Interviewer: What surface does this binder cover?

Designer: A largely helical face of the chaperone modulatory protein CbpM from Alphaproteobacteria, where leucines and alanines lie among charged side chains. The binder is a nanobody of 125 residues. Every structure and binding effect we discuss is computed rather than measured.

Interviewer: The target sequence is: MIISKVEFLVRSDLDQQTLDVWLAEEWLMPRLAADEPQFSEADLARAQLIHELKRDLGVNDEGVGVILGLLDQVHGLRRALADVLRTSRAHPASDDEADRS

The starting nanobody is: QVQLQESGGGTVQPGGSLKLSCSAAPEIASLLGNMGWFRQAPGQEREFVAGIRGVLGRTYYADSVKGRFTISRDNAMNAVYLQMNSVKAEDTAVYYCAASVDPLFSRRAKDYDYWGQGTQVTVSS

Predicted starting complex, target first:
């Protein structure tokens, strides 16, 4: 579900200035429609993690970028492996690739 | 081949306690970012109960169970648990274990990649 910018700022505990910085740093990467960000629950979850890294663990800005990049790689690798395992189990009598749900 | 297996369901009196367990098959254990519990009562939609985020171990609860239920995770055992205390009649449901490869948390059932078959919890006098 798409969240308005006003709602996003409140729920993520961000001001406009900070949101602009996090978007420019690509710490947040919402979908764009007509070059406008469309925020989602996933963007809220990511913002929450960034706050925890900075506020609770004291991670500096360079460290936040590294951690988020590594987490994105872990997620992508996990997704790819999950897909391989699903396809291997459903080999060859199965349906098409099954990203349907 | 069962990827997530729940256990511990049963009948419990109002005000009582019950502990649910969920084990992840070894072949998927390293894939799991988030794990959690959903429940479904007859005629109702499946709803989020509790979750634990793989990154930093943050826990999340539906408002209806806060203060009564506790989720925990044992990474060595590839398991997640739901301790249910002070149970109420409205807690009666089939409880489903769920897991996602995403390191970020979600309350939405559609975001979860693996599901158990469910375990019945019945709260009755």
């Amino acid at each position: 579900m798409i969240i308005s910018k006003v709602e996003f700022l409140v729920r993520s505990d961000l001001d406009q200035q900070t949101l602009d910085v996090w978007l420019a740093e690509e710490w947040l990467m919402p979908r764009l429609a007509a070059d406008e960000p469309q925020f989602s629950e996933a963007d809220l979850a990511r913002a929450q993690l960034i706050h925890e890294l900075k506020r609770d663990l004291g991670v500096n800005d360079e460290g936040v970028g590294v951690i988020l990049g590594l987490l994105d790689q872990v997620h992508g690798l996990r997704r790819a492996l999950a897909d391989v395992l699903r396809t291997s189990r459903a080999h060859p009598a199965s349906d098409d690739e099954a990203d349907r749900s | 081949q069962v990827q997530l297996q729940e256990s511990g369901g049963g009948t419990v009196q109002p005000g009582g306690s019950l502990k649910l367990s969920c084990s992840a098959a070894p072949e998927i254990a390293s894939l799991l970012g988030n794990m959690g519990w959903f429940r479904q009562a007859p005629g109702q939609e499946r709803e989020f109960v509790a979750g634990i985020r793989g990154v930093l171990g943050r826990t999340y609860y539906a408002d209806s169970v806060k203060g009564r239920f506790t989720i925990s995770r044992d990474n060595a055992m590839n398991a997640v648990y739901l301790q249910m205390n002070s149970v109420k009649a409205e807690d009666t449901a089939v409880y489903y274990c769920a897991a996602s490869v995403d390191p970020l948390f979600s309350r939405r059932a559609k975001d979860y990649d693996y599901w158990g078959q469910g375990t019945q919890v019945t709260v009755s006098s």

Numbering runs sequentially along each chain, without an antibody scheme, and we compare each variant with the best design so far, the template. Suppose G33D is introduced into CDR1, where glycine only grazes the target's Arg78. What happens to binding?

Designer: Probably little change, so the template stays. Asp33 forms a salt bridge with Arg78, and the binder's Val101 gains a backbone hydrogen bond to it. Losses may offset that: the binder's Ser30 lets go of Arg78, and its Arg58 and Tyr60 leave the target's Gln48.

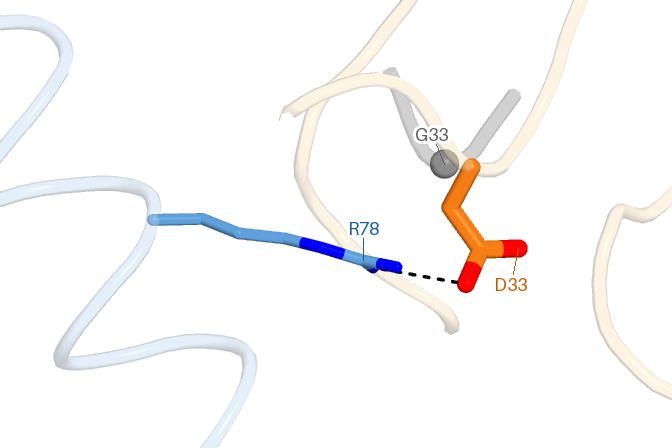
G33D beside Arg78, with the old side chain gray, the new one orange and target residues blue. The close-ups each come from a single predicted structure, whose polar contacts are dashed; the discussion ignores those that don't recur across predictions.

Interviewer: Arg58 in CDR2 rests against the target's Gln48 and forms a salt bridge with Glu52. Predict the outcome of R58K.

Designer: Complex formation is predicted to be disfavoured. Lysine touches Glu52, but the salt bridge and Gln48 contact disappear here. Arginine's broader charged group probably serves both partners more easily.

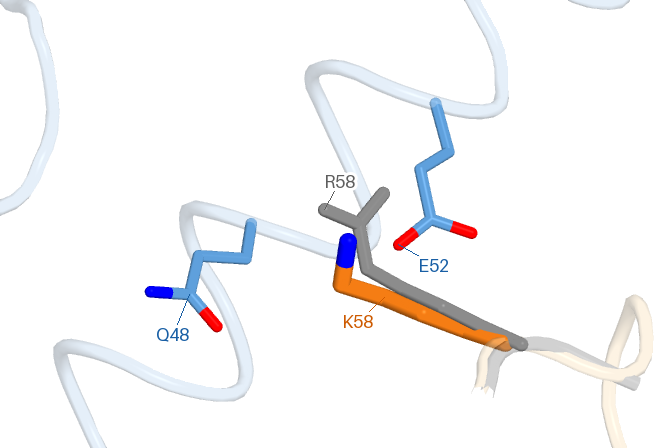
R58K with the target's Gln48 and Glu52.

Interviewer: Assume that same arginine is replaced through R58S. Is binding predicted to drop?

Designer: Yes, sharply. Serine hydrogen-bonds to Glu52, but being short and neutral, it probably cannot replace the ion pair. The binder's Tyr60 also loses Gln48, and its Leu56 shifts from the target's Leu57 to Leu49.

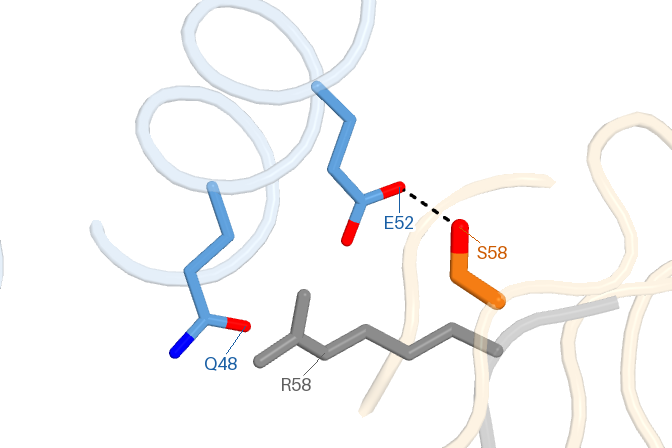
R58S with the target's Gln48 and Glu52.

Interviewer: Suppose R58K comes with P103Y. That CDR3 proline lies against the target's Leu71 and His75.

Designer: Binding would likely improve, and this variant becomes the template. Tyr103 keeps both contacts, adds packing on Leu49 and Asp72, and hydrogen-bonds to Arg46 and Asp72. Lys58 only brushes its partners. Since R58K alone is unfavourable, I infer that tyrosine supplies the gain, its ring covering nonpolar surface while its hydroxyl reaches polar groups.

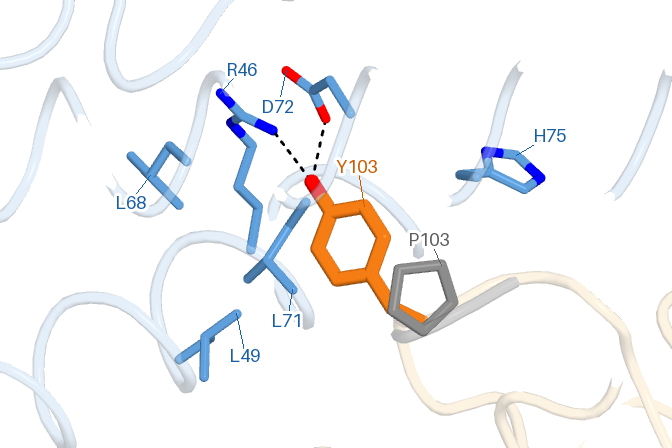
P103Y among the target's Arg46, Leu49, Leu71, Asp72 and His75.

Interviewer: Predict the outcome of Y103K, replacing the tyrosine that makes those contacts.

Designer: Complex formation is predicted to be strongly disfavoured, and no reliable binding position emerges. Lysine lacks the ring and would bring positive charge close to the target's leucines and Arg46, which may explain it.

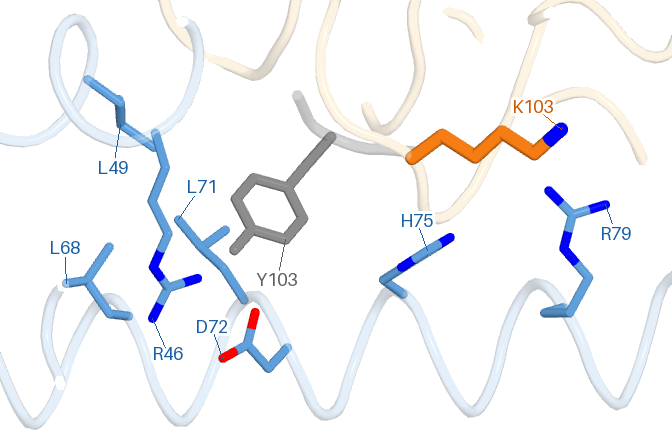
Y103K laid onto the earlier design's pose, near the target's Arg46, Leu71, Asp72 and His75.

Interviewer: Assume G33I and F105Y together. Gly33 grazes the target's Arg78, and Phe105 in CDR3 grazes Ala45. Does predicted binding drop?

Designer: Yes, steeply, with no trustworthy placement of the nanobody. Isoleucine might crowd CDR1, or the added hydroxyl might disturb CDR3, but the pair doesn't tell us which.

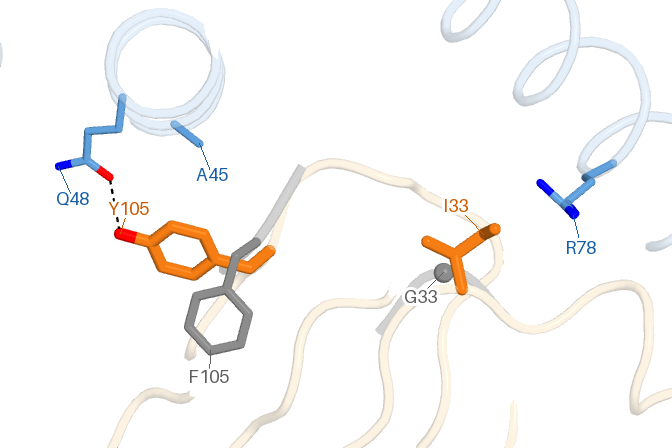
G33I and F105Y with the target's Ala45, Gln48 and Arg78.

Interviewer: Suppose we combine R53N and L104F. The binder's Arg53 forms a salt bridge with the target's Glu52, and Leu104 sits against Ala45 and Arg46.

Designer: Binding would probably weaken greatly, and the arrangement of the complex becomes uncertain. Asparagine removes a charge, while phenylalanine may be too bulky against the helix. Either could be responsible.

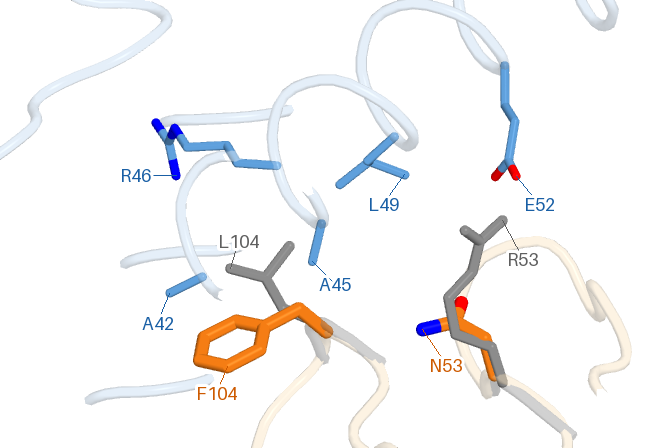
L104F and R53N with the target's Ala45, Arg46, Leu49 and Glu52.

Interviewer: Predict the effect of F105V, given that light touch on Ala45.

Designer: Complex formation is predicted to suffer. Valine still skims Ala45, but the binder's Tyr103 loses packing on Asp72, and its Leu31 on Arg78. Phenylalanine may help indirectly by supporting the loop's shape.

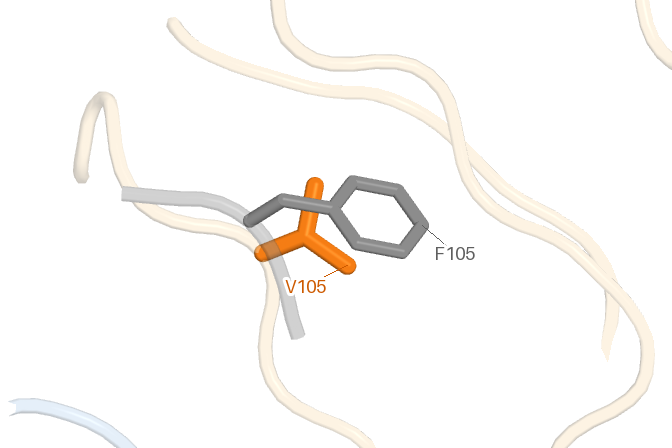
F105V, with no target residue close enough to be drawn.

Interviewer: Assume E27D and G33A in CDR1. Glu27 forms a salt bridge with the target's Arg89, and Gly33 lies just beside Arg78. Is a drop predicted?

Designer: Yes, a drop is predicted. Asp27 keeps the bridge, and alanine hardly engages Arg78. The binder's Ser30 loses its backbone hydrogen bond, though others appear elsewhere. These contacts don't clearly explain the result or single out either substitution.

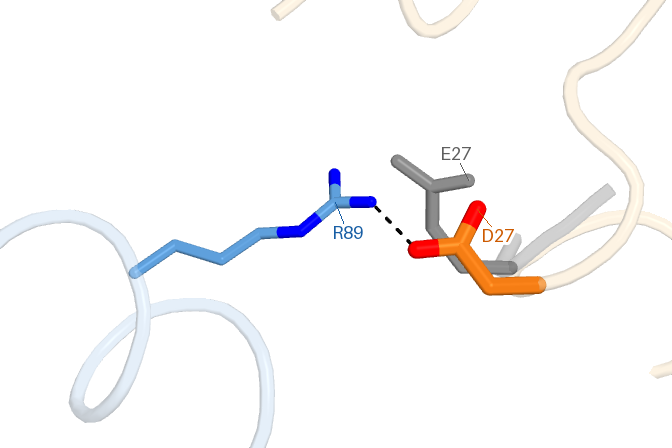
E27D with the target's Arg89.

Interviewer: Suppose F105V, at the Ala45 edge, is joined by D113V. Asp113 in CDR3 forms a salt bridge with the target's Arg79.

Designer: Binding would probably be much weaker. Val105 has no lasting target contact, and Val113 merely brushes Arg86. The decline exceeds that of F105V alone, suggesting that the lost ion pair matters.

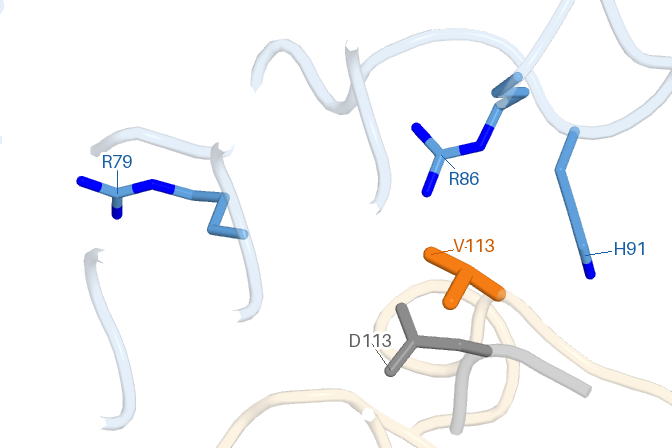
D113V with the target's Arg79, Arg86 and His91.

Interviewer: Predict the outcome of L104S, at the leucine resting on the target's Ala45 and Arg46.

Designer: The complex is predicted to be heavily disfavoured, with no dependable binding mode. Serine is probably too small and polar to cover alanine and the hydrocarbon stretch of arginine.

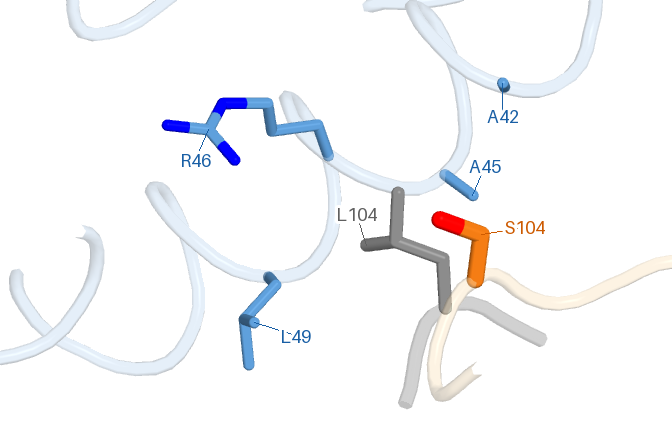
L104S laid onto the earlier design's pose, near the target's Ala42, Ala45, Arg46 and Leu49.

Interviewer: Assume R108K. This CDR3 arginine has only glancing contact with the target's Met1 and Glu41. Does predicted binding fall?

Designer: No, it's predicted to stay level, and the template is unchanged. Lysine keeps the charge and still grazes Glu41, which seems sufficient at the rim.

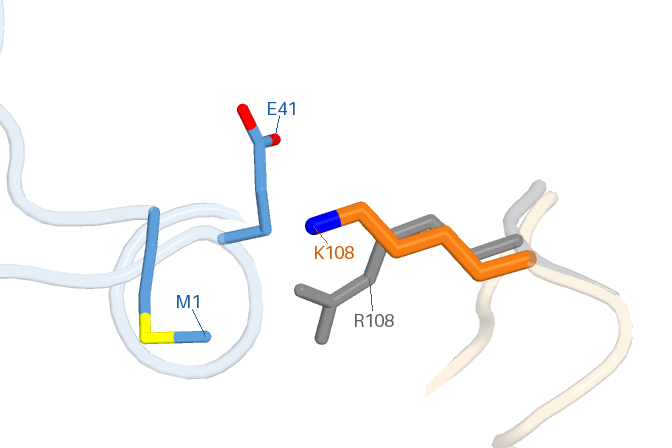
R108K with the target's Met1 and Glu41.

Interviewer: Suppose D102S and D113W arrive together. The binder's Asp102 leans on the target's His75, and Asp113 pairs with Arg79.

Designer: Binding would likely weaken severely, and no convincing complex emerges. Removing two acids opposite an arginine-rich helix is a plausible cause, as is tryptophan's bulk. Their shares can't be separated.

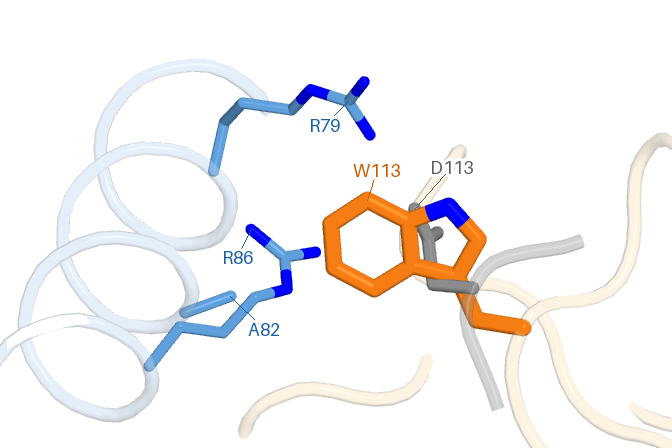
D113W with the target's Arg79, Ala82 and Arg86.

Interviewer: Predict G33D with Y103L. Glycine skims the target's Arg78, while tyrosine packs among the leucines and bonds to Arg46 and Asp72.

Designer: Complex formation is predicted to be strongly disfavoured, leaving the pose unresolved. I suspect the loss of tyrosine, since G33D was tolerated earlier, though on a different template.

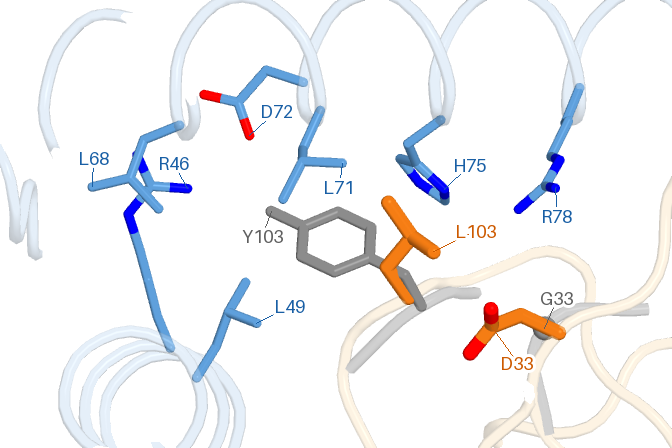
Y103L and G33D with the target's Arg46, Leu71, Asp72, His75 and Arg78.

Interviewer: Assume R53Y and F105G, replacing the binder's Glu52 partner and the ring near Ala45. Is binding predicted to drop?

Designer: Yes, a long way, without a credible docking position. Tyrosine cannot form the salt bridge, and glycine may loosen CDR3. Both could contribute.

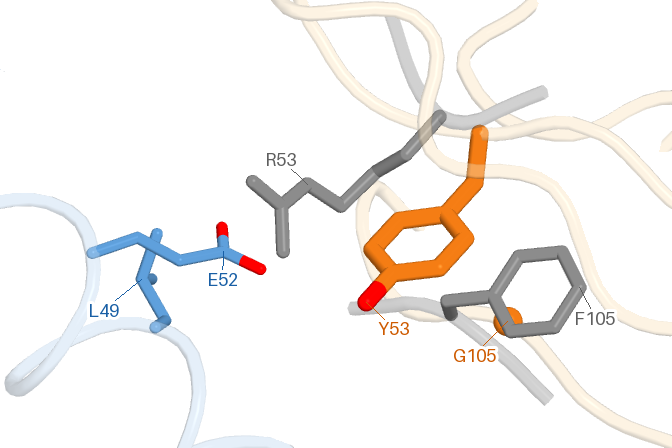
R53Y and F105G with the target's Leu49 and Glu52.

Interviewer: Suppose Y103L is made alone, at the tyrosine spanning the target's Arg46, Asp72 and nearby leucines.

Designer: Binding would probably weaken drastically, again with no settled pose. So this substitution suffices to explain the earlier pair. Hydrophobicity alone seems inadequate: leucine has neither tyrosine's flat ring nor its hydroxyl.

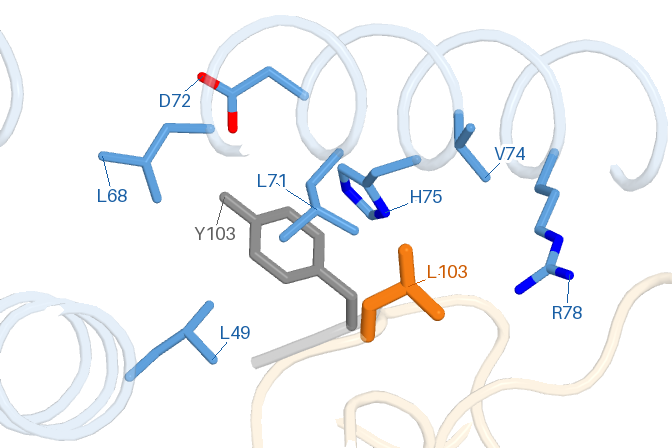
Y103L among the target's Leu49, Leu71, Asp72 and His75.

Interviewer: Predict the outcome of L32F. This CDR1 leucine makes only slight contact with the target's Arg78.

Designer: Complex formation is predicted to be less favourable. Phenylalanine is just as peripheral, and the binder's Val101 even gains a backbone hydrogen bond to His75. The contacts don't account for the decline.

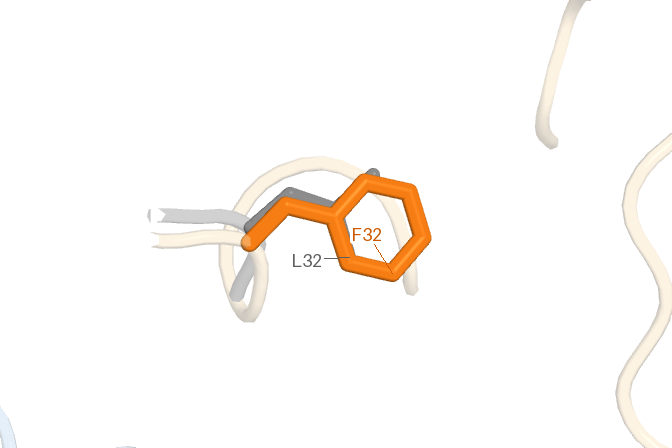
L32F, with no target residue near enough to be drawn.

Interviewer: Assume G33D alone on the present template, where glycine still grazes Arg78. Does predicted binding drop?

Designer: No, it's predicted to rise, and this becomes the template. Asp33 forms the salt bridge with Arg78, this time without costing other contacts. That may be why a substitution that was neutral in the starting design helps here.

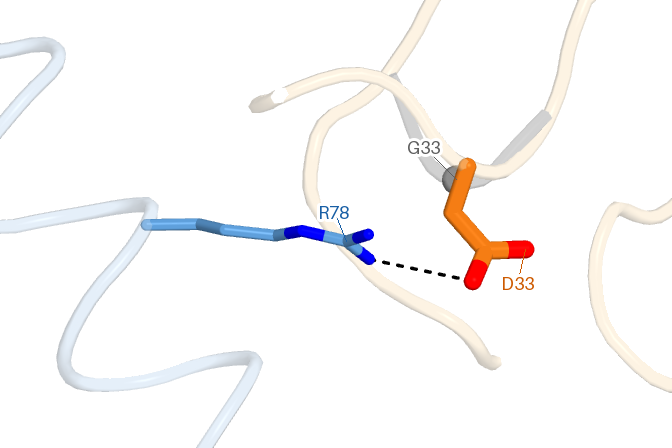
G33D with the target's Arg78.

Interviewer: Suppose L56Y is introduced into CDR2, where leucine rests on the target's Leu57.

Designer: Probably little change in binding, so the template stands. Tyrosine keeps Leu57 and hydrogen-bonds to Glu52. The binder's Lys58, which forms a salt bridge with Glu52 in this template, switches that bridge to the target's Asp56. The changes seem to balance.

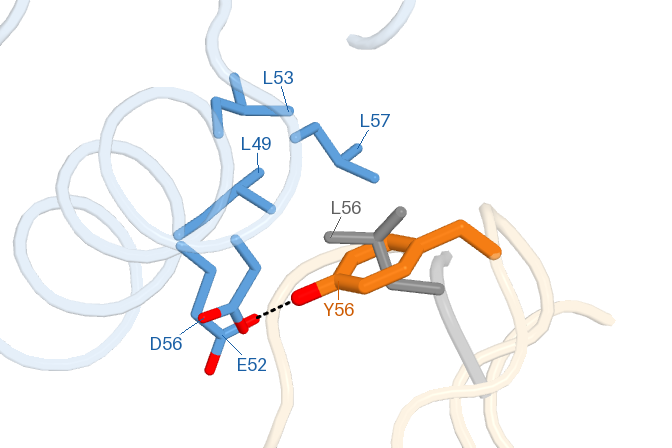
L56Y with the target's Glu52, Asp56 and Leu57.

Interviewer: Which design is best overall?

Designer: The one carrying G33D, R58K and P103Y. It is predicted to bind far better than the starting nanobody, with a confidently modelled interface.

Its sequence is: QVQLQESGGGTVQPGGSLKLSCSAAPEIASLLDNMGWFRQAPGQEREFVAGIRGVLGKTYYADSVKGRFTISRDNAMNAVYLQMNSVKAEDTAVYYCAASVDYLFSRRAKDYDYWGQGTQVTVSS

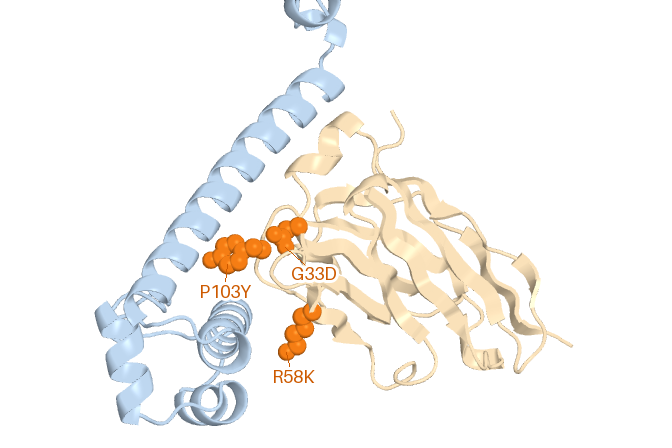
The final complex, with the target pale blue, the binder pale orange and the changed side chains as orange spheres.

Interviewer: What does this target want from a binder?

Designer: The predictions favour tyrosine at binder position 103, packing against the target's Leu49, Leu71 and His75 while hydrogen-bonding to Arg46 and Asp72. Beside it, they favour Leu104 over Ala45 and Arg46, with Phe105 as possible loop support. The binder's Leu31 covers Arg78, Leu81 and Ala82, and position 56 accepts leucine or tyrosine against Leu57.

Around that packing, they favour complementary charges: aspartates at binder positions 33 and 113 for the target's Arg78 and Arg79, and basic residues at 53 and 58 for Glu52. The case for Arg53 rests on its contact and on paired substitutions, and Lys58 is carried along without evidence that it beats arginine.

The predictions argue against leucine or lysine at 103, serine at 58 or 104, valine at 105 and phenylalanine at 32. They also suggest judging any new salt bridge by the contacts that survive around it.